# Nanobody variants against a Nocardia PemK/MazF family toxin

The target is a type II toxin-antitoxin system PemK/MazF family toxin from Nocardia.

Target sequence: MTPKQGQIWTSTSRLTNETTRVAIVDSDLIAQARQRVIVAPVRPIREVPTALQLLTATAPDGQAVAIYDLVIVAKDTLTEHVGDLSSDALEQVKVALRARFDL

Starting nanobody (VHH), numbered sequentially along the chain: QVQLVESGGGMVQPGGSLRLSCAASGFTDKAFLMSWVRRAPGKGPEWVSTILGKTGKTYYADSVKGRFTISRDNAKNTLYLQMNSLKPEDTALYYCARQTRSGSSGSLSVYWGQGTQVTVSS

Co-folded model of the target and the binder:
């Protein structure tokens, strides 16, 4: 399966064996063409620092997409497609990216 | 002392209009972004709209597109939300929020207003 922008996946670190949830941030073209993709952690809202609350997007089940904390991962660490961001959440991702990069 | 103060809420019939204001005072740094967020009774916070500080580009939740317009007046340091074609589903406490730097420390910070109530009811 090829990850697509706005999908939520589980990711398992090769170094720690920890499994986390991430949202795919890269465009579908990049995610298809490259072996590594830019993702953002999906974490409980209570774990988002108050100073960074507006650099997030809403995720299901009381979670947030942490655009302030972008990571690059190998696609083969993405183990299961577990959900999708809503269209509103994807708009929030775009807003947070533009704010983060001063665009 | 920095402060955000919302106003303009009230009771209105379905199909009516309201204009919310959010007056900012005491800020020395530009906002990276400003947003409207609402909380309906018994529900968690819901993002409504954002305006970017540098470009002024605007974004809207699907549920309000075409009905709500976010804008700002930099001379008055005030954010607005024009709400048209109001529905009962829009009933909520509306907050403005500002992502910026803290004045003295320079760290990123978010500031919230105390909210203004909008009630849409027959």
């Amino acid at each position: 399966m090829t990850p697509k922008q706005g999908q939520i996946w589980t990711s398992t670190s090769r170094l720690t064996n920890e499994t986390t949830r991430v949202a795919i941030v890269d465009s579908d073209l990049i995610a298809q063409a490259r072996q590594r993709v830019i993702v953002a952690p999906v974490r409980p809202i209570r774990e988002v620092p108050t100073a960074l609350q507006l650099l997030t997007a809403t995720a299901p089940d009381g979670q947030a997409v942490a655009i302030y904390d972008l990571v690059i991962v190998a696609k083969d660490t993405l183990t299961e497609h577990v959900g999708d961001l809503s269209s509103d959440a994807l708009e929030q991702v775009k807003v947070a990216l533009r704010a983060r990069f001063d665009l | 002392q920095v402060q955000l103060v919302e106003s303009g809420g009230g009771m209105v019939q379905p199909g009516g209009s309201l204009r919310l204001s959010c007056a900012a005072s005491g800020f020395t740094d530009k906002a990276f972004l400003m947003s409207w967020v609402r909380r309906a009774p018994g529900k968690g916070p819901e993002w409504v709209s954002t305006i970017l500080g540098k470009t002024g580009k605007t974004y809207y939740a699907d549920s309000v597109k075409g009905r709500f317009t976010i804008s700002r007046d930099n001379a008055k340091n005030t954010l607005y939300l024009q709400m048209n074609s109001l529905k009962p589903e829009d009933t909520a406490l509306y907050y403005c929020a500002r992502q910026t730097r803290s004045g003295s420390s320079g760290s990123l910070s978010v500031y919230w207003g105390q909210g203004t109530q909008v009630t849409v009811s027959s």

All structures and binding outcomes described here come from computation, and none has been measured in an experiment.

## 1. Y59→T

The CDR2 mutation Y59→T is predicted to weaken binding greatly relative to the starting design, which remains the baseline. The tyrosine lies against target V95 and R98 and hydrogen bonds to that arginine. With threonine, the nanobody cannot be placed reliably on the target. The much shorter side chain probably fails to reach this helix.

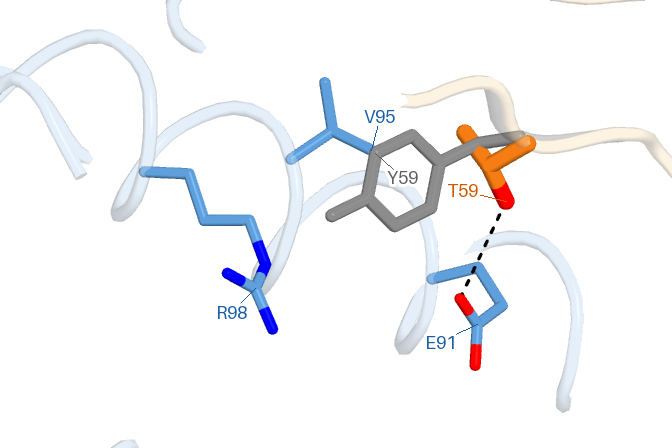
Y59→T near target E91, V95 and R98, with the old side chain in gray, the new one in orange and target residues in blue. These views use one predicted model apiece and draw its polar contacts as dashes; the discussion ignores those that don't recur across predictions.

## 2. L52→G

L52→G, also in CDR2, is predicted to weaken binding sharply and is dropped. In the baseline, binder L52 rests against target R98 and A99, while the variant has no dependable bound arrangement. Glycine removes the side chain and loosens the backbone, and either change could undermine the fit of the loop.

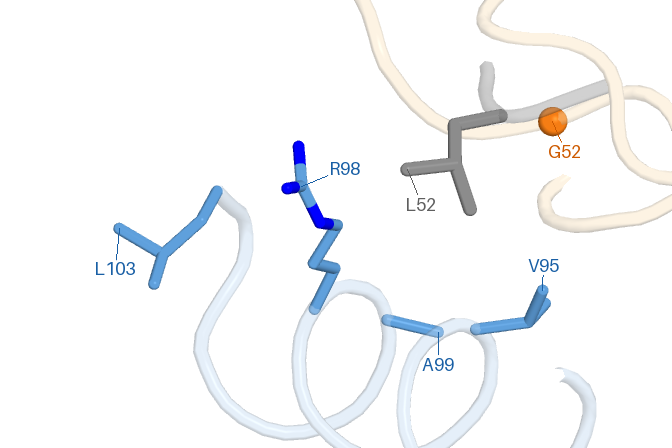
Binder L52→G with target V95, R98, A99 and L103.

## 3. Y59→H

Y59→H is predicted to strengthen binding, and this variant becomes the baseline. Histidine keeps the tyrosine's contacts with target V95 and R98, including the hydrogen bond to the arginine. It also touches target E91 and K94 and hydrogen bonds to E91. A compact ring that can both donate and accept hydrogen bonds seems well suited to this patch of mixed charge. Elsewhere, binder T55 gains a hydrogen bond to the backbone of target L103, and binder Q99 meets target L55.

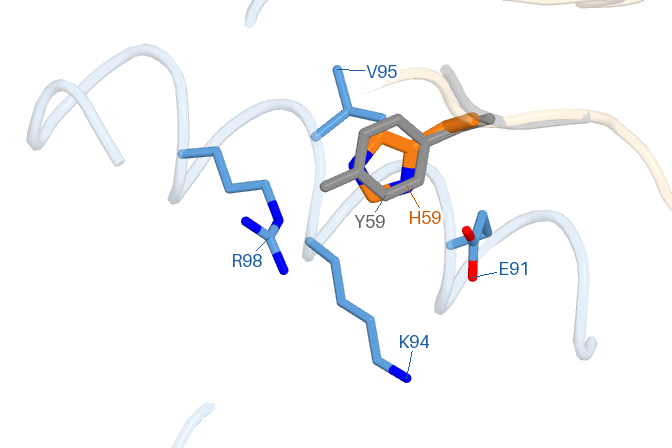
Y59→H with target E91, K94, V95 and R98.

## 4. H59→K + V110→W

Together, H59→K in CDR2 and V110→W in CDR3 are predicted to weaken binding severely, so neither is kept. Binder H59 engages the target helix from E91 to R98, and binder V110 sits against target A51 and L54. The variant's placement is too uncertain to show new contacts. Lysine may lose the ring's hydrogen bond geometry, or tryptophan may be too bulky, but the effects cannot be separated.

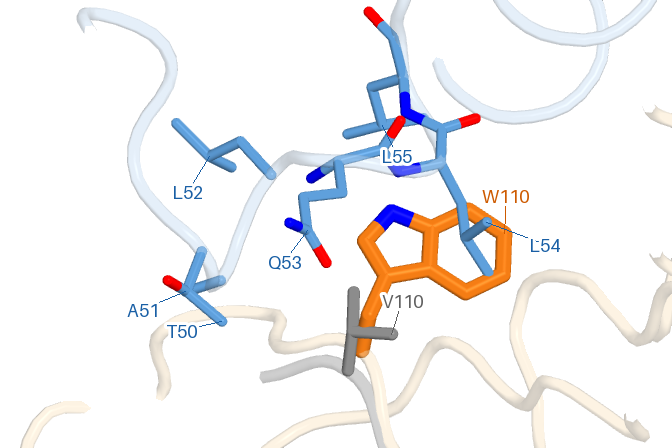
V110→W beside target residues T50 to L55, with the variant overlaid on the baseline's pose.

## 5. L52→R

Binding is predicted to weaken greatly with L52→R, and the baseline stands. The leucine's contacts with target R98 and A99 have no clear replacement, because the complex can no longer be modelled with confidence. A long, positive side chain is plausibly a poor match for a leucine-sized space beside the target's arginine.

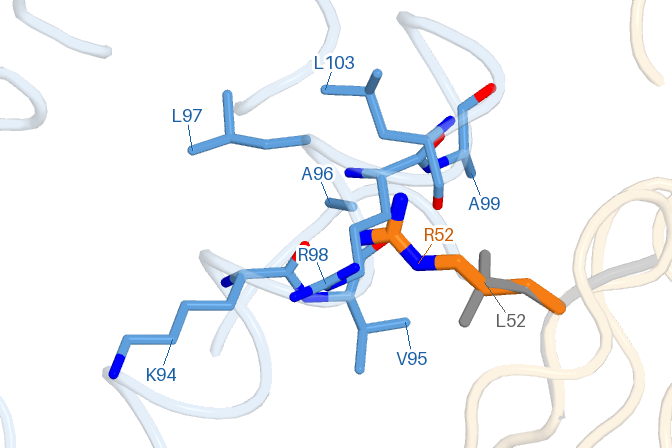
Binder L52→R near target V95, R98, A99 and L103, with the variant overlaid on the baseline's pose.

## 6. Q99→I + V110→N

The CDR3 pair Q99→I + V110→N is predicted to weaken binding and is set aside. Isoleucine still touches target L54 and L55 but cannot make glutamine's hydrogen bond to the backbone of target A51. Asparagine keeps valine's contacts with target A51 and L54, putting a polar amide against nonpolar side chains.

Binder L108 leaves target L52 and binder W112 loses its hydrogen bond to target Q53, although binder F32 now reaches target A99. Either mutation could account for the decline.

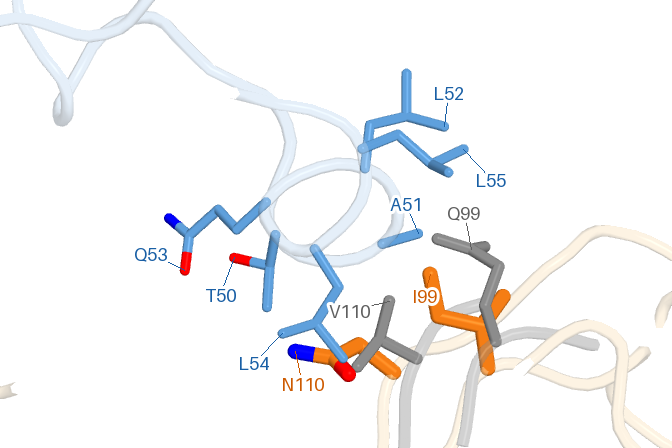
Q99→I + V110→N along the target loop from T50 to L55.

## 7. Q99→D

On its own, Q99→D is predicted to weaken binding, leaving the baseline unchanged. Glutamine hydrogen bonds to the backbone of target A51 and leans on target L54 and L55, whereas aspartate only grazes them. Again binder L108 loses target L52 and binder F32 gains target A99. A short, charged side chain probably pays for shedding water beside these leucines and gets little in return.

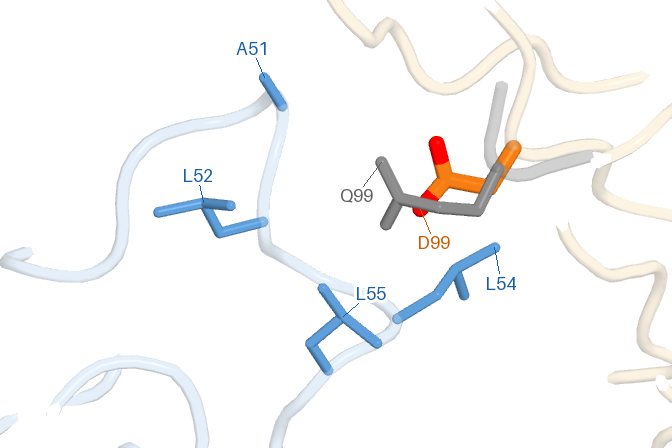
Q99→D with target A51, L52, L54 and L55.

## 8. K57→D + Q99→L

Combining K57→D in CDR2 with Q99→L in CDR3 is predicted to strengthen binding, and both mutations enter the baseline. Lysine holds a positive charge near target R98, and aspartate replaces this with a salt bridge. Leucine gives up the hydrogen bond to target A51 but offers target L54 and L55 a wholly nonpolar partner. Both changes make chemical sense, and this variant isolates neither.

Binder F32 now touches target D102, and binder L33 meets target A99 as binder L52 leaves it. Binder K54 trades its salt bridge with target D102 for a hydrogen bond to that residue's backbone, and binder T55 loses its bond to target L103.

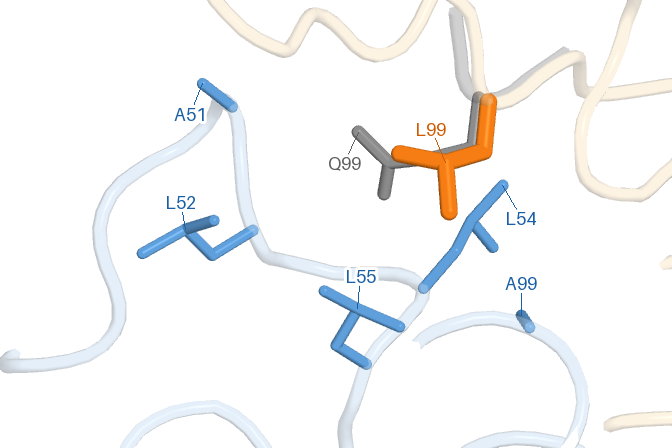
Q99→L with target A51, L52, L54, L55 and A99.

## 9. T55→Q

T55→Q in CDR2 is predicted to weaken binding, so threonine stays. In the current baseline it hydrogen bonds to target R98, while the longer glutamine finds no lasting partner. Binder F32 loses its contact with target D102, binder K54 its bond to the D102 backbone, and binder L33 its contact with target A99. New contacts from binder L52 to target A99 and from binder H59 to target K94 apparently do not compensate.

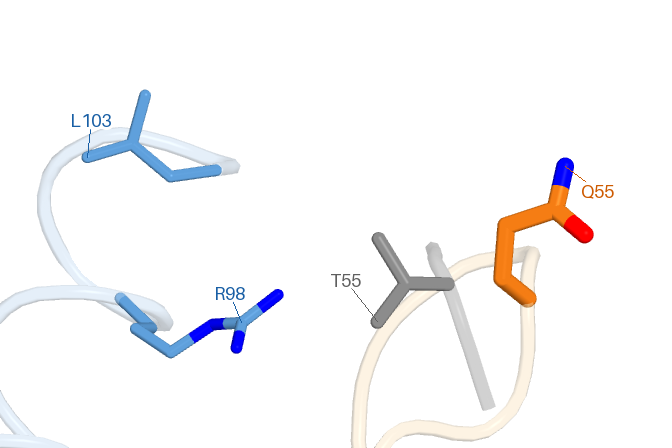
T55→Q with target R98 and L103.

## 10. S35→I

With S35→I in CDR1, predicted binding is about the same, and the mutation is not carried forward. Serine makes no consistent contact, while isoleucine reaches target L54. Binder W47 also gains target D88, but binder A97 loses target L54. The isoleucine may simply exchange one contact with that leucine for another.

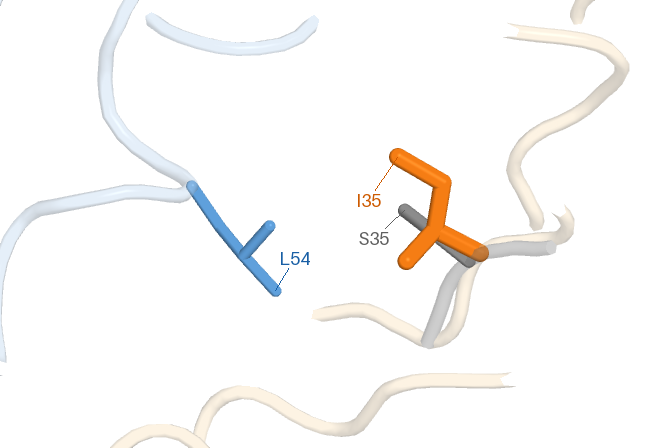
S35→I with target L54.

## 11. K54→T + L99→V

K54→T in CDR2 plus L99→V in CDR3 is predicted to weaken binding by a wide margin, and both are discarded. Lysine lies along target D102 and bonds to its backbone, whereas threonine offers D102 a hydrogen bond without the packing. Valine holds on to target L54 but no longer reaches target L55. Both side chains are shorter, so lost reach at either site could be responsible.

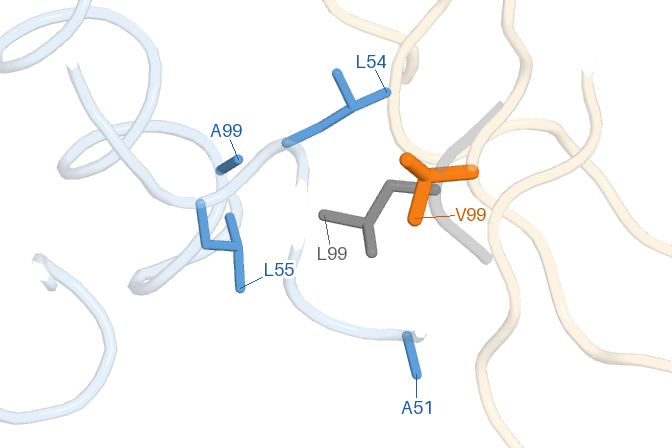
L99→V with target A51, L54, L55 and A99.

## 12. T55→I

The mutation T55→I is predicted to weaken binding greatly and is not adopted. Threonine's hydrogen bond to target R98 gives way to a glancing contact. Isoleucine branches like threonine but is larger and has no hydroxyl, which suggests that this part of CDR2 prefers a small polar residue.

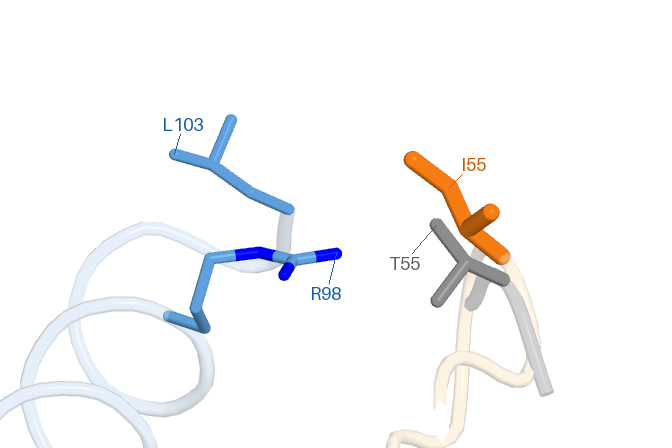
T55→I with target R98 and L103.

## 13. T50→V

Binding is predicted to weaken sharply with the CDR2 mutation T50→V, so the baseline keeps threonine. The two side chains are nearly the same shape and both sit against target V95, so the contacts do not explain the result. The hydroxyl may have a structural role within the nanobody.

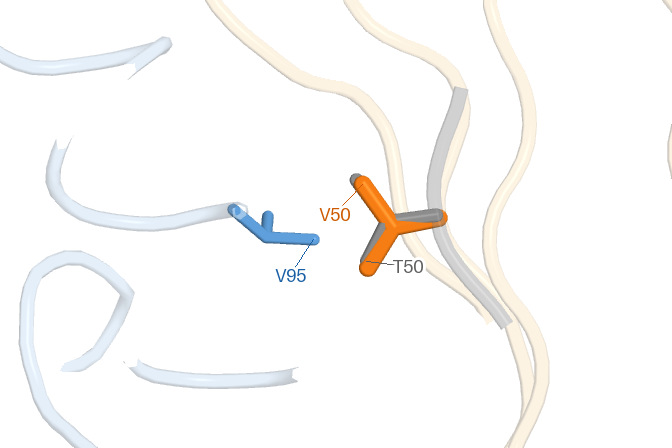
Binder T50→V with target V95.

## 14. T55→V + R98→A

T55→V, paired with R98→A in the binder's CDR3, is predicted to weaken binding, and neither is retained. Valine loses the hydrogen bond to target R98 and only brushes that residue and target L103. Binder position 98 has marginal contact with target L54 both before and after. Binder S109 gains target A51, while binder F32 loses target D102. The result agrees with the other replacements of T55, though the second mutation's share is unknown.

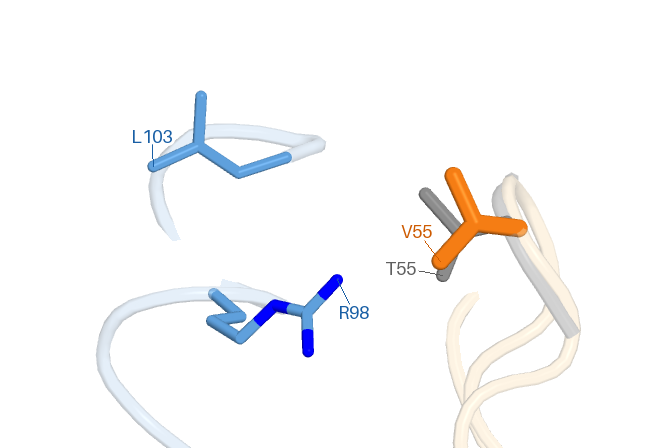
T55→V with target R98 and L103.

## 15. A97→Y

At the base of CDR3, A97→Y is predicted to weaken binding severely, and alanine stays. Either residue touches target L54. With tyrosine, however, binder framework residue W112 loses its hydrogen bond to target Q53 and its contact with target L54, meeting target T50 instead. The large ring appears to crowd the tryptophan away from its partners.

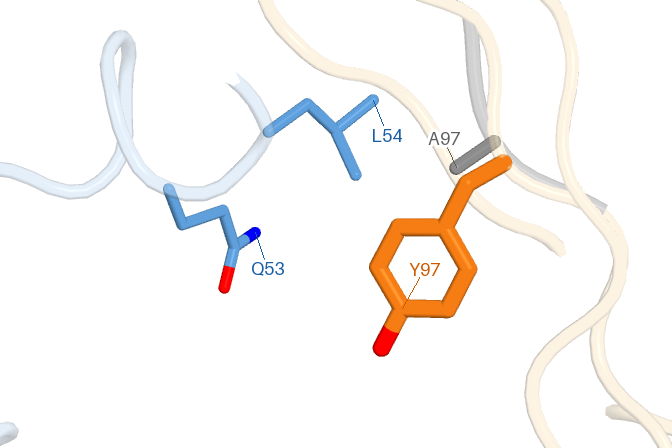
A97→Y with target Q53 and L54.

## 16. L52→Y + D57→R

The CDR2 double mutation L52→Y + D57→R is predicted to weaken binding greatly, so the baseline holds. Tyrosine contacts target A99 in place of leucine's contact with target R98. Arginine stays against target R98 but turns the salt bridge into a meeting of positive charges. Binder K54 regains its salt bridge with target D102, while binder F32 loses D102 and binder W112 loses target L54. This variant alone cannot divide the cost between added bulk and reversed charge.

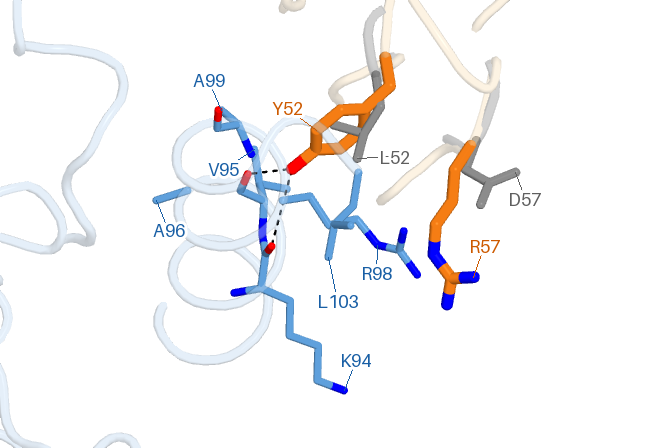
Binder L52→Y + D57→R near target K94, V95, R98, A99 and L103.

## 17. D57→E

D57→E is predicted to weaken binding, and aspartate is kept. Both acids rest against target R98 and form a salt bridge with it, so the contacts offer no explanation. Glutamate's longer, more flexible chain may be harder to hold in that bridge, but this is speculative.

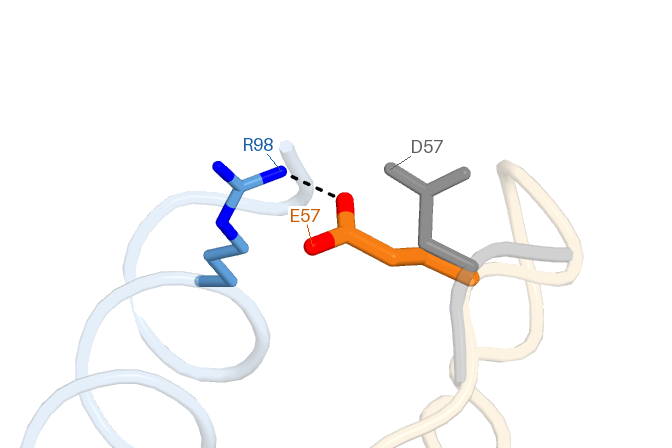
D57→E with target R98.

## 18. F32→I

In CDR1, F32→I is predicted to strengthen binding and joins the baseline. Phenylalanine lies against the charged target D102, whereas isoleucine settles against the nonpolar target A99. Binder K54 recovers its salt bridge with D102, and binder H59 its hydrogen bond to target R98. The smaller side chain probably finds a better chemical match while leaving D102 open to the lysine.

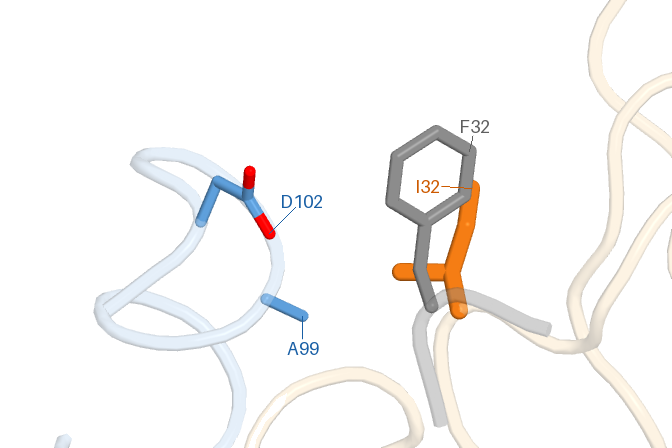
F32→I with target A99 and D102.

## 19. D57→R

D57→R alone leaves predicted binding essentially unchanged, and the baseline keeps aspartate. Arginine still touches target R98, with like charges replacing the salt bridge, and binder T55 gains contact with target L103. The bridge therefore seems dispensable here, perhaps because water screens the charges. This points toward L52→Y as the main cost in variant 16, although that comparison is indirect because binder position 32 has since changed.

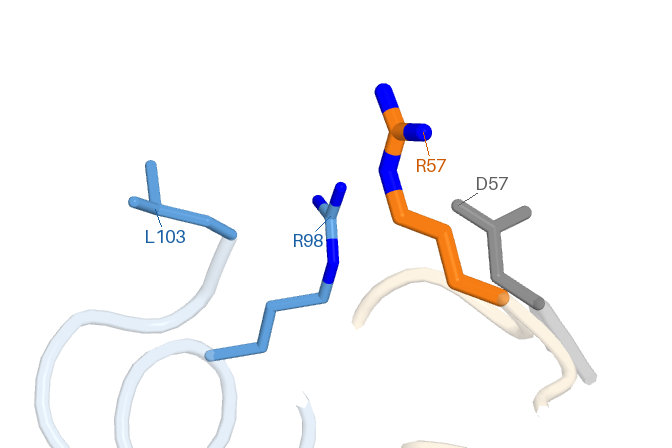
D57→R with target R98 and L103.

## The final design and what the target favors

The best design overall is variant 18, which carries F32→I + K57→D + Y59→H + Q99→L. It is predicted to bind far more strongly than the starting design, and its interface is modelled with confidence.

Final sequence: QVQLVESGGGMVQPGGSLRLSCAASGFTDKAILMSWVRRAPGKGPEWVSTILGKTGDTHYADSVKGRFTISRDNAKNTLYLQMNSLKPEDTALYYCARLTRSGSSGSLSVYWGQGTQVTVSS

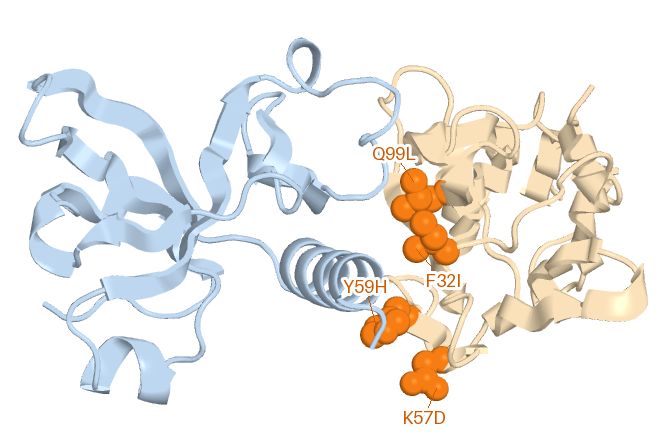
The final complex, with the target in pale blue, the binder in pale orange and the side chains that differ from the start as orange spheres.

The predictions favor a binder that covers both the target helix from S87 to A99 and the largely nonpolar target loop around L54. Along the helix, histidine is the best residue tried at binder position 59, where it hydrogen bonds to target E91 and R98. Medium aliphatic side chains suit the end of the helix, with binder L52 against target R98 and A99 and binder I32 against A99. Threonine is preferred at binder positions 50 and 55, although T55 has no steady target contact in the final model. Binder K54 and D57 pair with target D102 and R98 respectively, but charge alone does not decide position 57, where arginine matches aspartate and glutamate falls short. Binder W47 and D62 also meet the helix and are untested.

Around target L54, the favored arrangement is a small residue at binder position 97, leucine at 99, valine at 110 and a W112 free to hydrogen bond to target Q53. The support for L99 and V110 is less direct, since it comes from paired mutations.

The predictions argue against threonine at binder position 59, glycine or large side chains at 52, valine at 50, and larger or nonpolar residues at 55. In CDR3, they disfavor a bulky ring at 97 and a short acidic side chain at 99.